Mutating a nanobody against a TusE/DsrC/DsvC family sulfur relay protein

This site mixes exposed aromatic and aliphatic side chains with charged and polar ones, spread over helices and loops. A binder has to cover the greasy surface while giving a partner to any polar group it cuts off from water. The target is a TusE/DsrC/DsvC family sulfur relay protein from Peptococcaceae, possibly one domain of it, and the binder is a 124-residue nanobody. All structures and effects here come from comparing computed predictions, and none is measured.

Target sequence: MSRFNILGSQIRRHYLYLGAICVEDEKIWQEMTECILTKEGIDPITPRHREIMAFLRQYYLERQRSPSVREICAQTNSTSGDFFALFSDWPHTLFVINSIVSQVLGIPFWHTEQD

Starting nanobody: QVQLQQSGGGLVQAGGSLRLSCAASGRTDDITIMGWFRQAPGKEREFVGGIFLDGNRPTYADSVRGRFTISRDDAKATVYLQMNSLKPEDTAVYYCATLYVDDDDSILYQQFIWGQGTQVTVSS

The two are predicted to dock like this:
């Protein structure tokens, strides 16, 4: 309980309420993704992190879905190992990315992690 | 679909060695990572180590670094866990795992595929 980030929790709840505007508004997208990355322990947030986040946003705007790991790597010139290392390495990387993607979709019934 | 078949395991004295194998079959072209988790009685499943298939970069949990080594045989789609200097604390069911990624699936739908598990028991 003491490990729970109260500010991050308030920001997360705020962005869930906004729904699709979290992707459509570039400033909100940047604020949301950087908040989530910081909450997950990514420090510092580098230009490479921002490049990947920008790709996720554009992909969703164009395709109305999230990309696969292969698509991310191909379009950002990354190996899968480099991509995973950027976000706290496997197995944590997918939790980081899924936190961002789930906020973007804002829909409770989309494949949320249930443990 | 991908299936993982594990082999190896068993009983060994502290300080001993074991080698575990995990062979992937089915749609192995979609595999990004293969690796290992373990679960001791009454504890949560924990990461042991893994290796990315588009490079030769292993990663390990701190508790096994320097004692365990992951290697691969790409021709056989097989990953090995060489466990040296085993301690009673390494006693657990070991699970091979991979991240299955279909080209058509978004990152949100990626799932772990698990092997059947194998018991490793390290006696003092």
């Amino acid at each position: 309980m003491s490990r729970f980030n109260i500010l991050g929790s308030q920001i997360r709840r705020h962005y869930l309420y906004l729904g699709a505007i979290c992707v459509e508004d570039e400033k909100i997208w940047q604020e949301m993704t950087e908040c989530i990355l910081t909450k997950e322990g990514i420090d510092p947030i580098t230009p490479r992190h921002r490049e990947i986040m920008a790709f996720l946003r554009q992909y969703y705007l164009e395709r109305q879905r999230s990309p696969s790991v292969r698509e991310i790597c191909a379009q950002t010139n990354s190996t899968s190992g480099d991509f995973f290392a950027l976000f706290s390495d496997w197995p944590h990387t997918l939790f980081v990315i899924n936190s961002i993607v789930s906020q973007v979709l804002g829909i409770p019934f989309w494949h949320t992690e249930q443990d | 679909q991908v299936q993982l078949q594990q082999s190896g395991g068993g009983l060994v004295q502290a300080g001993g060695s074991l080698r575990l194998s995990c062979a992937a079959s089915g749609r192995t072209d979609d595999i990004t990572i293969m690796g290992w988790f373990r679960q001791a009685p009454g504890k949560e499943r924990e990461f042991v180590g893994g290796i990315f298939l588009d490079g030769n970069r292993p990663t390990y949990a701190d508790s096994v670094r320097g004692r365990f080594t992951i290697s691969r045989d790409d021709a056989k789609a097989t990953v090995y866990l060489q466990m040296n200097s085993l301690k009673p604390e390494d006693t657990a069911v070991y699970y091979c795992a991979t991240l299955y990624v279909d080209d058509d699936d978004s990152i949100l739908y990626q799932q772990f595929i698990w092997g059947q598990g194998t018991q490793v028991t390290v006696s003092s």

Numbering runs sequentially along each chain and follows no antibody scheme. At the start, the binder's I33, F37, F47, F52 and F112 gather around target W90. Binder D30 and D103 form salt bridges with target R70, and binder R57 forms one with target D89. Each variant is made from the working design, meaning the best so far, and compared with it.

We begin in CDR3 with L108E, replacing a leucine that rests against target N98 and V101. The mutation seems to leave predicted affinity intact. The glutamate still touches target V101, hydrogen bonds to target S66 and pairs its backbone with that of target W110. Elsewhere, binder L99 loses target F84, while binder S106 and F112 pick up contacts. Gains and losses may simply cancel, and the leucine stays.

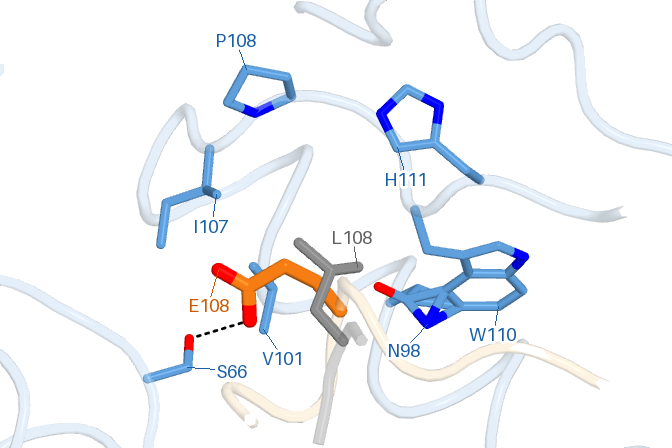
L108E near target S66, N98, V101 and W110, with the old side chain gray, the new one orange and target residues blue. Dashes in these pictures mark polar contacts in a single prediction; the text goes by what most predictions agree on, which may be fewer bonds.

F112L changes a CDR3 phenylalanine that lies against target W90. For this variant, we'd expect binding on par with the working design's. Leucine also reaches W90, which suggests that an aliphatic side chain can stand in for the ring here. The working design is unchanged.

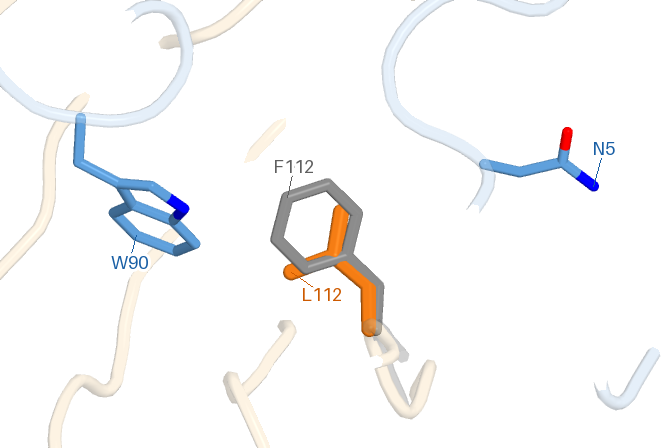
F112L with target N5 and W90, the old binder laid onto the new pose.

F52V shortens a CDR2 residue whose ring covers target S80, G81, F84 and W90. Carrying it, the binder is predicted to be impaired in binding. The variant has no reliably modelled position on the target, so its contacts cannot be read. Valine is plausibly too small to span that surface, and F52 is retained.

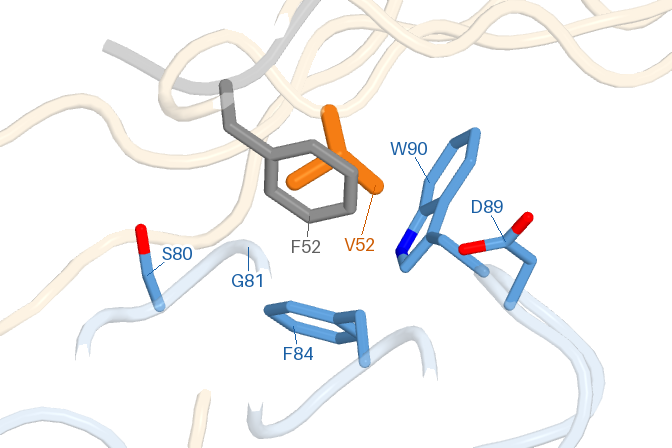
F52V with target S80, G81, F84, D89 and W90.

Nearby, binder D54 sits against target T79 and S80, hydrogen bonding to both the side chain and the backbone of S80. D54N leaves the binder's predicted hold looser, and no trustworthy pose emerges. Asparagine is almost the same size but loses the charge and swaps an acceptor oxygen for a donor group. The serine's hydroxyl and backbone may therefore be better served by a carboxylate, which stays.

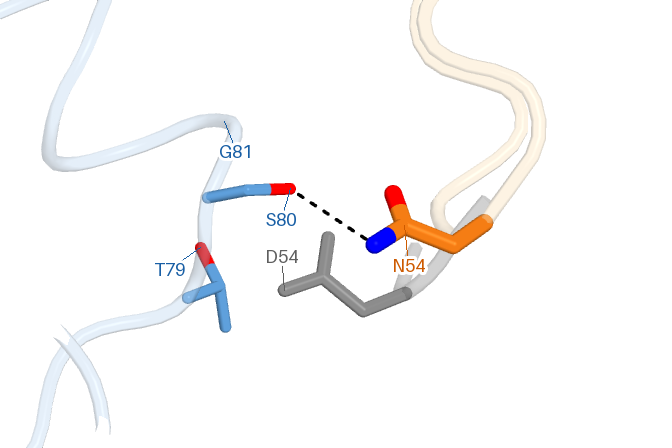
D54N with target T79, S80 and G81.

D54Y/Y109G replaces the same aspartate along with a CDR3 tyrosine that touches target H111. The modelled interaction suffers, and the variant's placement is uncertain. A bulky ring may suit the S80 site poorly, and glycine both removes a side chain and makes the loop more flexible. We cannot divide the loss between the mutations, and neither is kept.

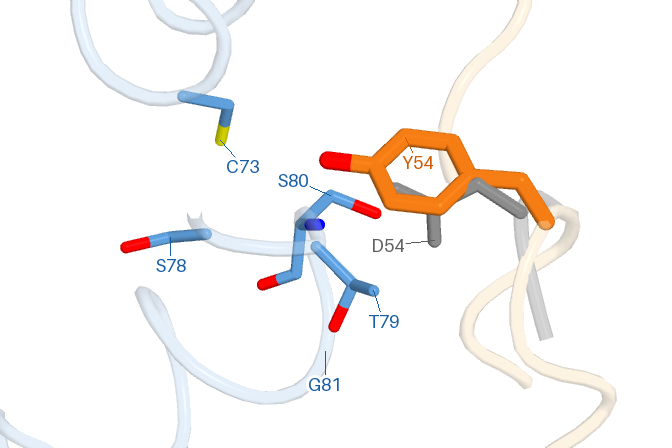
D54Y near target T79, S80 and G81, the variant laid onto the earlier design's pose.

D103E lengthens a CDR3 acid that lies along target R70 and forms a salt bridge with it. This appears to leave computed affinity intact. Yet the glutamate makes no lasting contact with the target, and binder L99 loses target F84. The bridge may be worth little, perhaps because binder D30 also pairs with R70. With nothing gained, D103 remains.

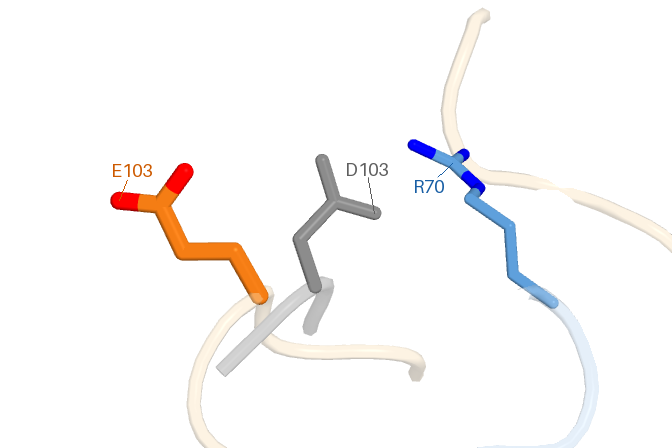
D103E with target R70.

R57Y replaces the CDR2 arginine that pairs with target D89 and hydrogen bonds to the backbone of target G81. We'd expect this variant to bind more weakly than the working design. It settles into no dependable pose. Tyrosine cannot supply a positive charge for D89, a likely reason for the loss, and the arginine is kept.

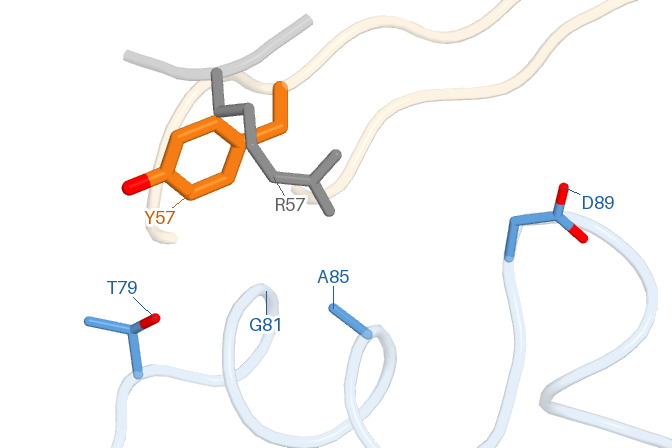
R57Y with target T79, G81, A85 and D89.

D54Y/R57K alters both the aspartate at target S80 and the arginine at target G81 and D89. With this pair, the binder's predicted binding is impaired, and its position on the target is unresolved. Lysine keeps the charge, though it lacks arginine's broad set of donors. Since every variant that replaces D54 has fared worse, this one cannot tell us whether lysine alone would do. Both mutations are dropped.

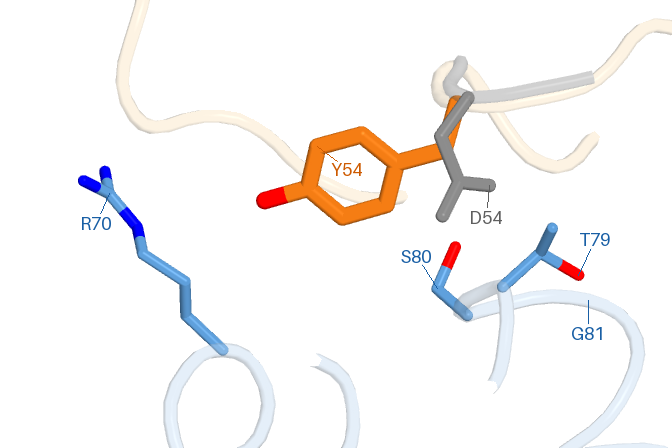
D54Y near target R70, T79, S80 and G81, the variant laid onto the earlier design's pose.

Q110N shortens a CDR3 glutamine that only grazes target V69 and L94. It leaves the predicted hold far tighter. The binder shifts, and the asparagine hydrogen bonds to the backbone of target P67, V69 and F109, nestles against target S68, F109 and W110, and pairs its own backbone with target H111. Binder F112 gains target L94, while binder I107 gives up target P67, V69 and L94.

Backbone groups in loops often lack the internal partners they would have in a helix. An amide can both donate and accept hydrogen bonds, and the shorter one apparently lands at the right distance to link these stretches of the target. Q110N enters the working design.

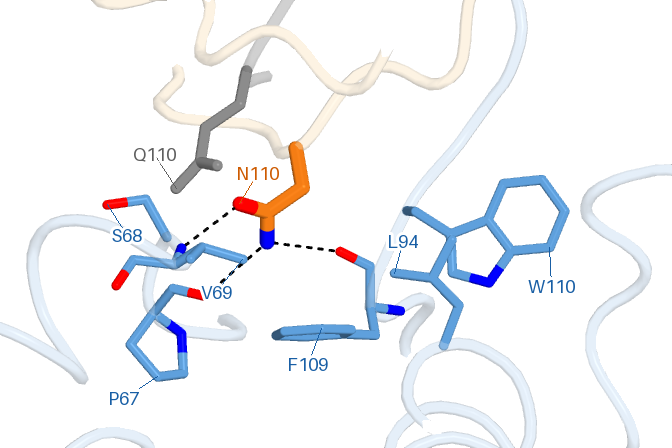
Q110N with target P67, S68, V69, L94, F109 and W110.

In the shifted pose, binder L108 leans on target R65, and the next variant is L108Y. The computed interaction benefits. Tyrosine lies against target P108 and H111 instead, and its flat ring probably suits the proline and imidazole rings there. The working design now carries Q110N/L108Y.

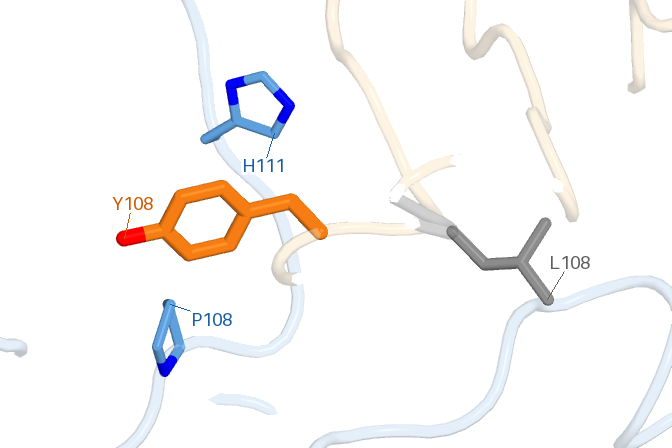
L108Y with target P108 and H111, the old binder laid onto the new pose.

N110T replaces the asparagine bonded to the backbone of target P67, V69 and F109. It seems to diminish predicted affinity sharply. Threonine finds no stable contact and the pose moves. Binder F112 loses its backbone bonds to target H111 and T112, and binder V101 leaves target R70, although binder I33 gains target F84. A hydroxyl on a short, branched side chain evidently cannot reproduce the amide's bonding, and neighboring contacts may depend on that anchor. N110 stays.

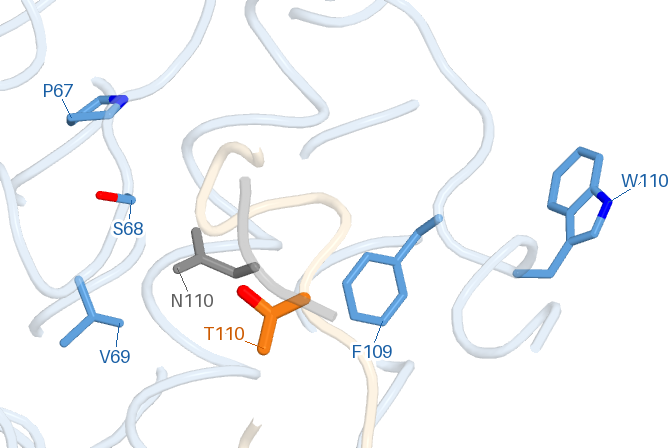
N110T with target P67, S68, V69, F109 and W110.

S106D/F112L makes two mutations in CDR3. Binder S106 hydrogen bonds through its backbone to target R65, while binder F112 touches target W90, L94 and W110 and makes backbone bonds to target H111 and T112. We'd expect this variant to bind more strongly than the working design. The leucine keeps all of those contacts except L94, and binder W114 gains a hydrogen bond to target T112. The aspartate has no persistent partner, so the contacts do not clearly explain the gain. F112L made no predicted difference earlier, but that was before the pose shifted, so neither mutation can take the credit alone. Both are carried forward.

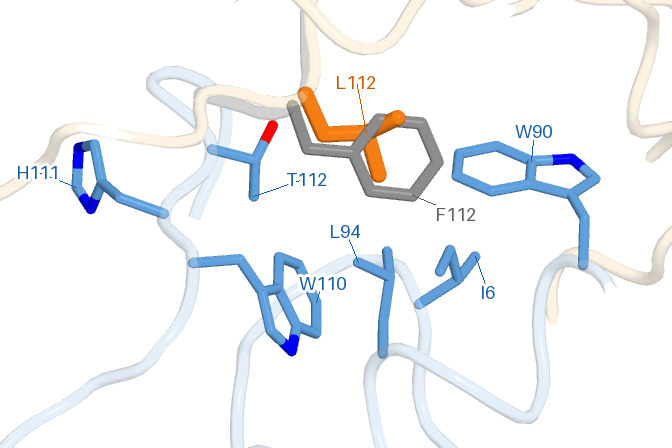
F112L with target I6, W90, L94, W110, H111 and T112.

Q111Y enlarges a CDR3 residue that just brushes target H111. Carrying it, the binder is impaired in modelled binding. The tyrosine lies against target H111 and E113, and binder I113 also reaches E113. However, binder F52 loses target W90, and binder W114 loses its bond to target T112. The added contacts seem to cost more valuable ones, so the glutamine remains.

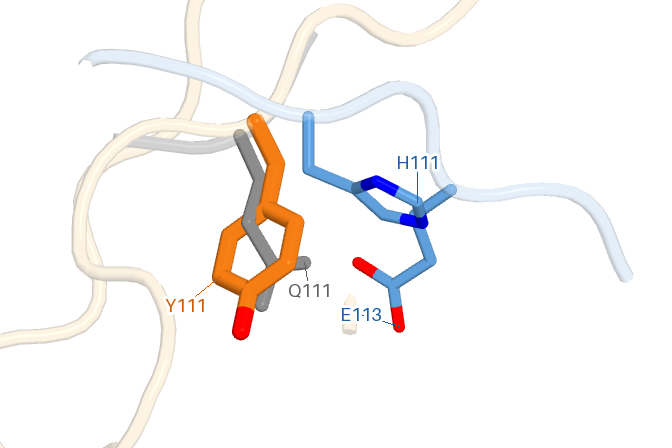
Q111Y with target H111 and E113.

N110L returns to the asparagine that bonds to the backbone of target P67, V69 and F109. It leaves the predicted hold far looser, with no credible pose. Leucine resembles asparagine in shape, but its side chain cannot hydrogen bond. Taken with glutamine and threonine, this suggests that the site needs both the amide and its particular length. The asparagine is retained.

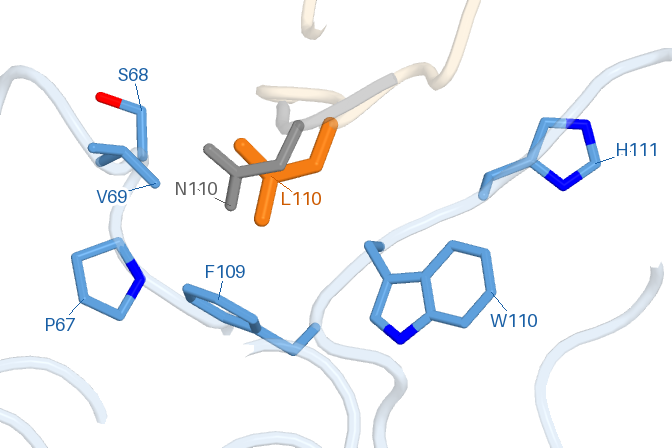
N110L with target P67, S68, V69, F109, W110 and H111, the variant laid onto the earlier design's pose.

F52V is now tried on the current working design, where the ring still covers target S80, G81, F84 and W90. The predicted interaction suffers. This time contacts can be read, and valine reaches only G81 and F84. Binder L99 and L112 also lose W90, and binder T59 loses a hydrogen bond to target D89. Binder I33 gains F84 and binder D54 bonds to the G81 backbone, apparently without making up the difference. The large ring seems to help organize the cluster around W90, and it stays.

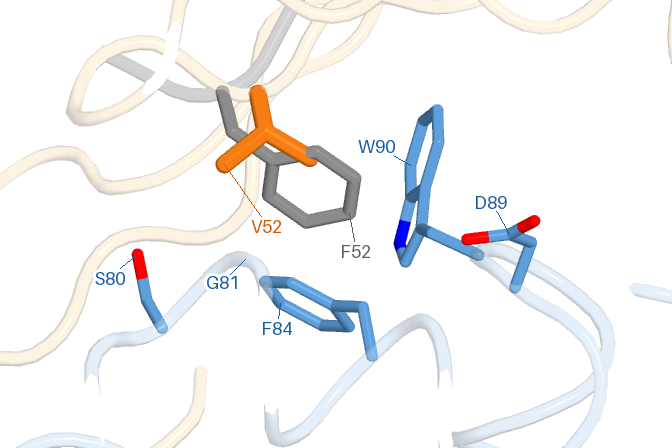
F52V with target S80, G81, F84, D89 and W90.

L99V trims a CDR3 leucine that touches target F84, W90 and L94. This appears to diminish computed affinity greatly. Valine keeps only W90, and although binder A97 now meets that tryptophan, binder F52 and L112 lose it. As at position 52, a shorter side chain probably leaves the hydrophobic cluster underfilled and disturbs its neighbors. L99 is kept.

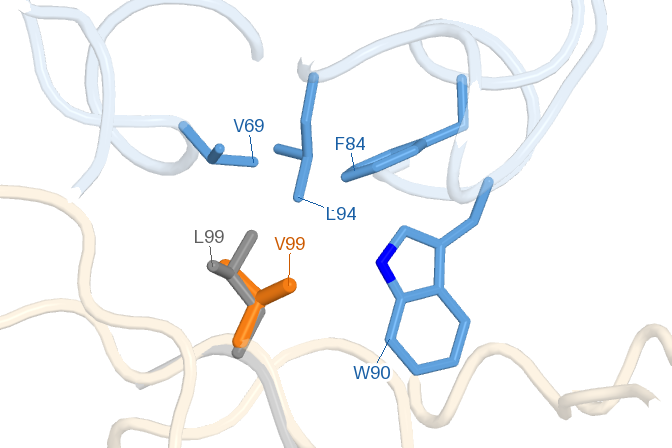
L99V with target V69, F84, W90 and L94.

The best design overall carries S106D/L108Y/Q110N/F112L. It is predicted to bind far better than the start, and its interface is modelled with confidence.

Final nanobody: QVQLQQSGGGLVQAGGSLRLSCAASGRTDDITIMGWFRQAPGKEREFVGGIFLDGNRPTYADSVRGRFTISRDDAKATVYLQMNSLKPEDTAVYYCATLYVDDDDDIYYNQLIWGQGTQVTVSS

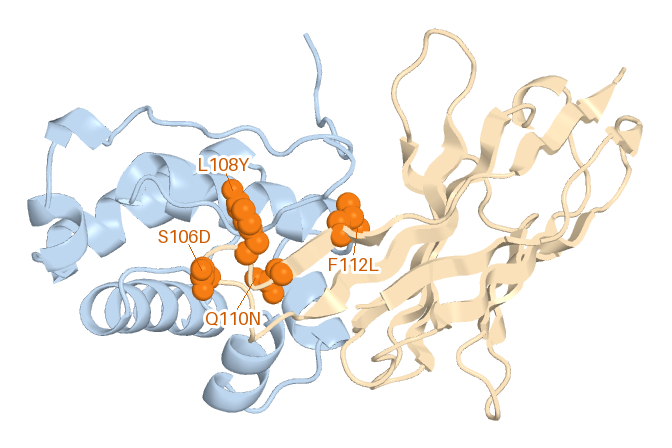
The whole final complex, with the target pale blue, the binder pale orange and the side chains that differ from the start as orange spheres.

The predictions favor a binder that fills the hydrophobic patch at target F84, W90 and L94 and also satisfies the backbone of target P67, V69 and F109. For the patch, they favor phenylalanine at binder position 52 and leucine at 99, with either residue tolerated at 112. For the backbone, they favor asparagine at 110 over every alternative tried. Around these, they prefer aspartate at 54 for target S80, arginine at 57 for target G81 and D89, and tyrosine at 108 against target P108 and H111. Aspartate at 106 is supported only in company with leucine at 112, and the salt bridge from 103 looks dispensable.

They argue against shrinking 52 or 99 to valine, removing the charge at 54 or 57, changing the length or chemistry of 110, and adding a bulky ring at 111, where new contacts come at the expense of established ones.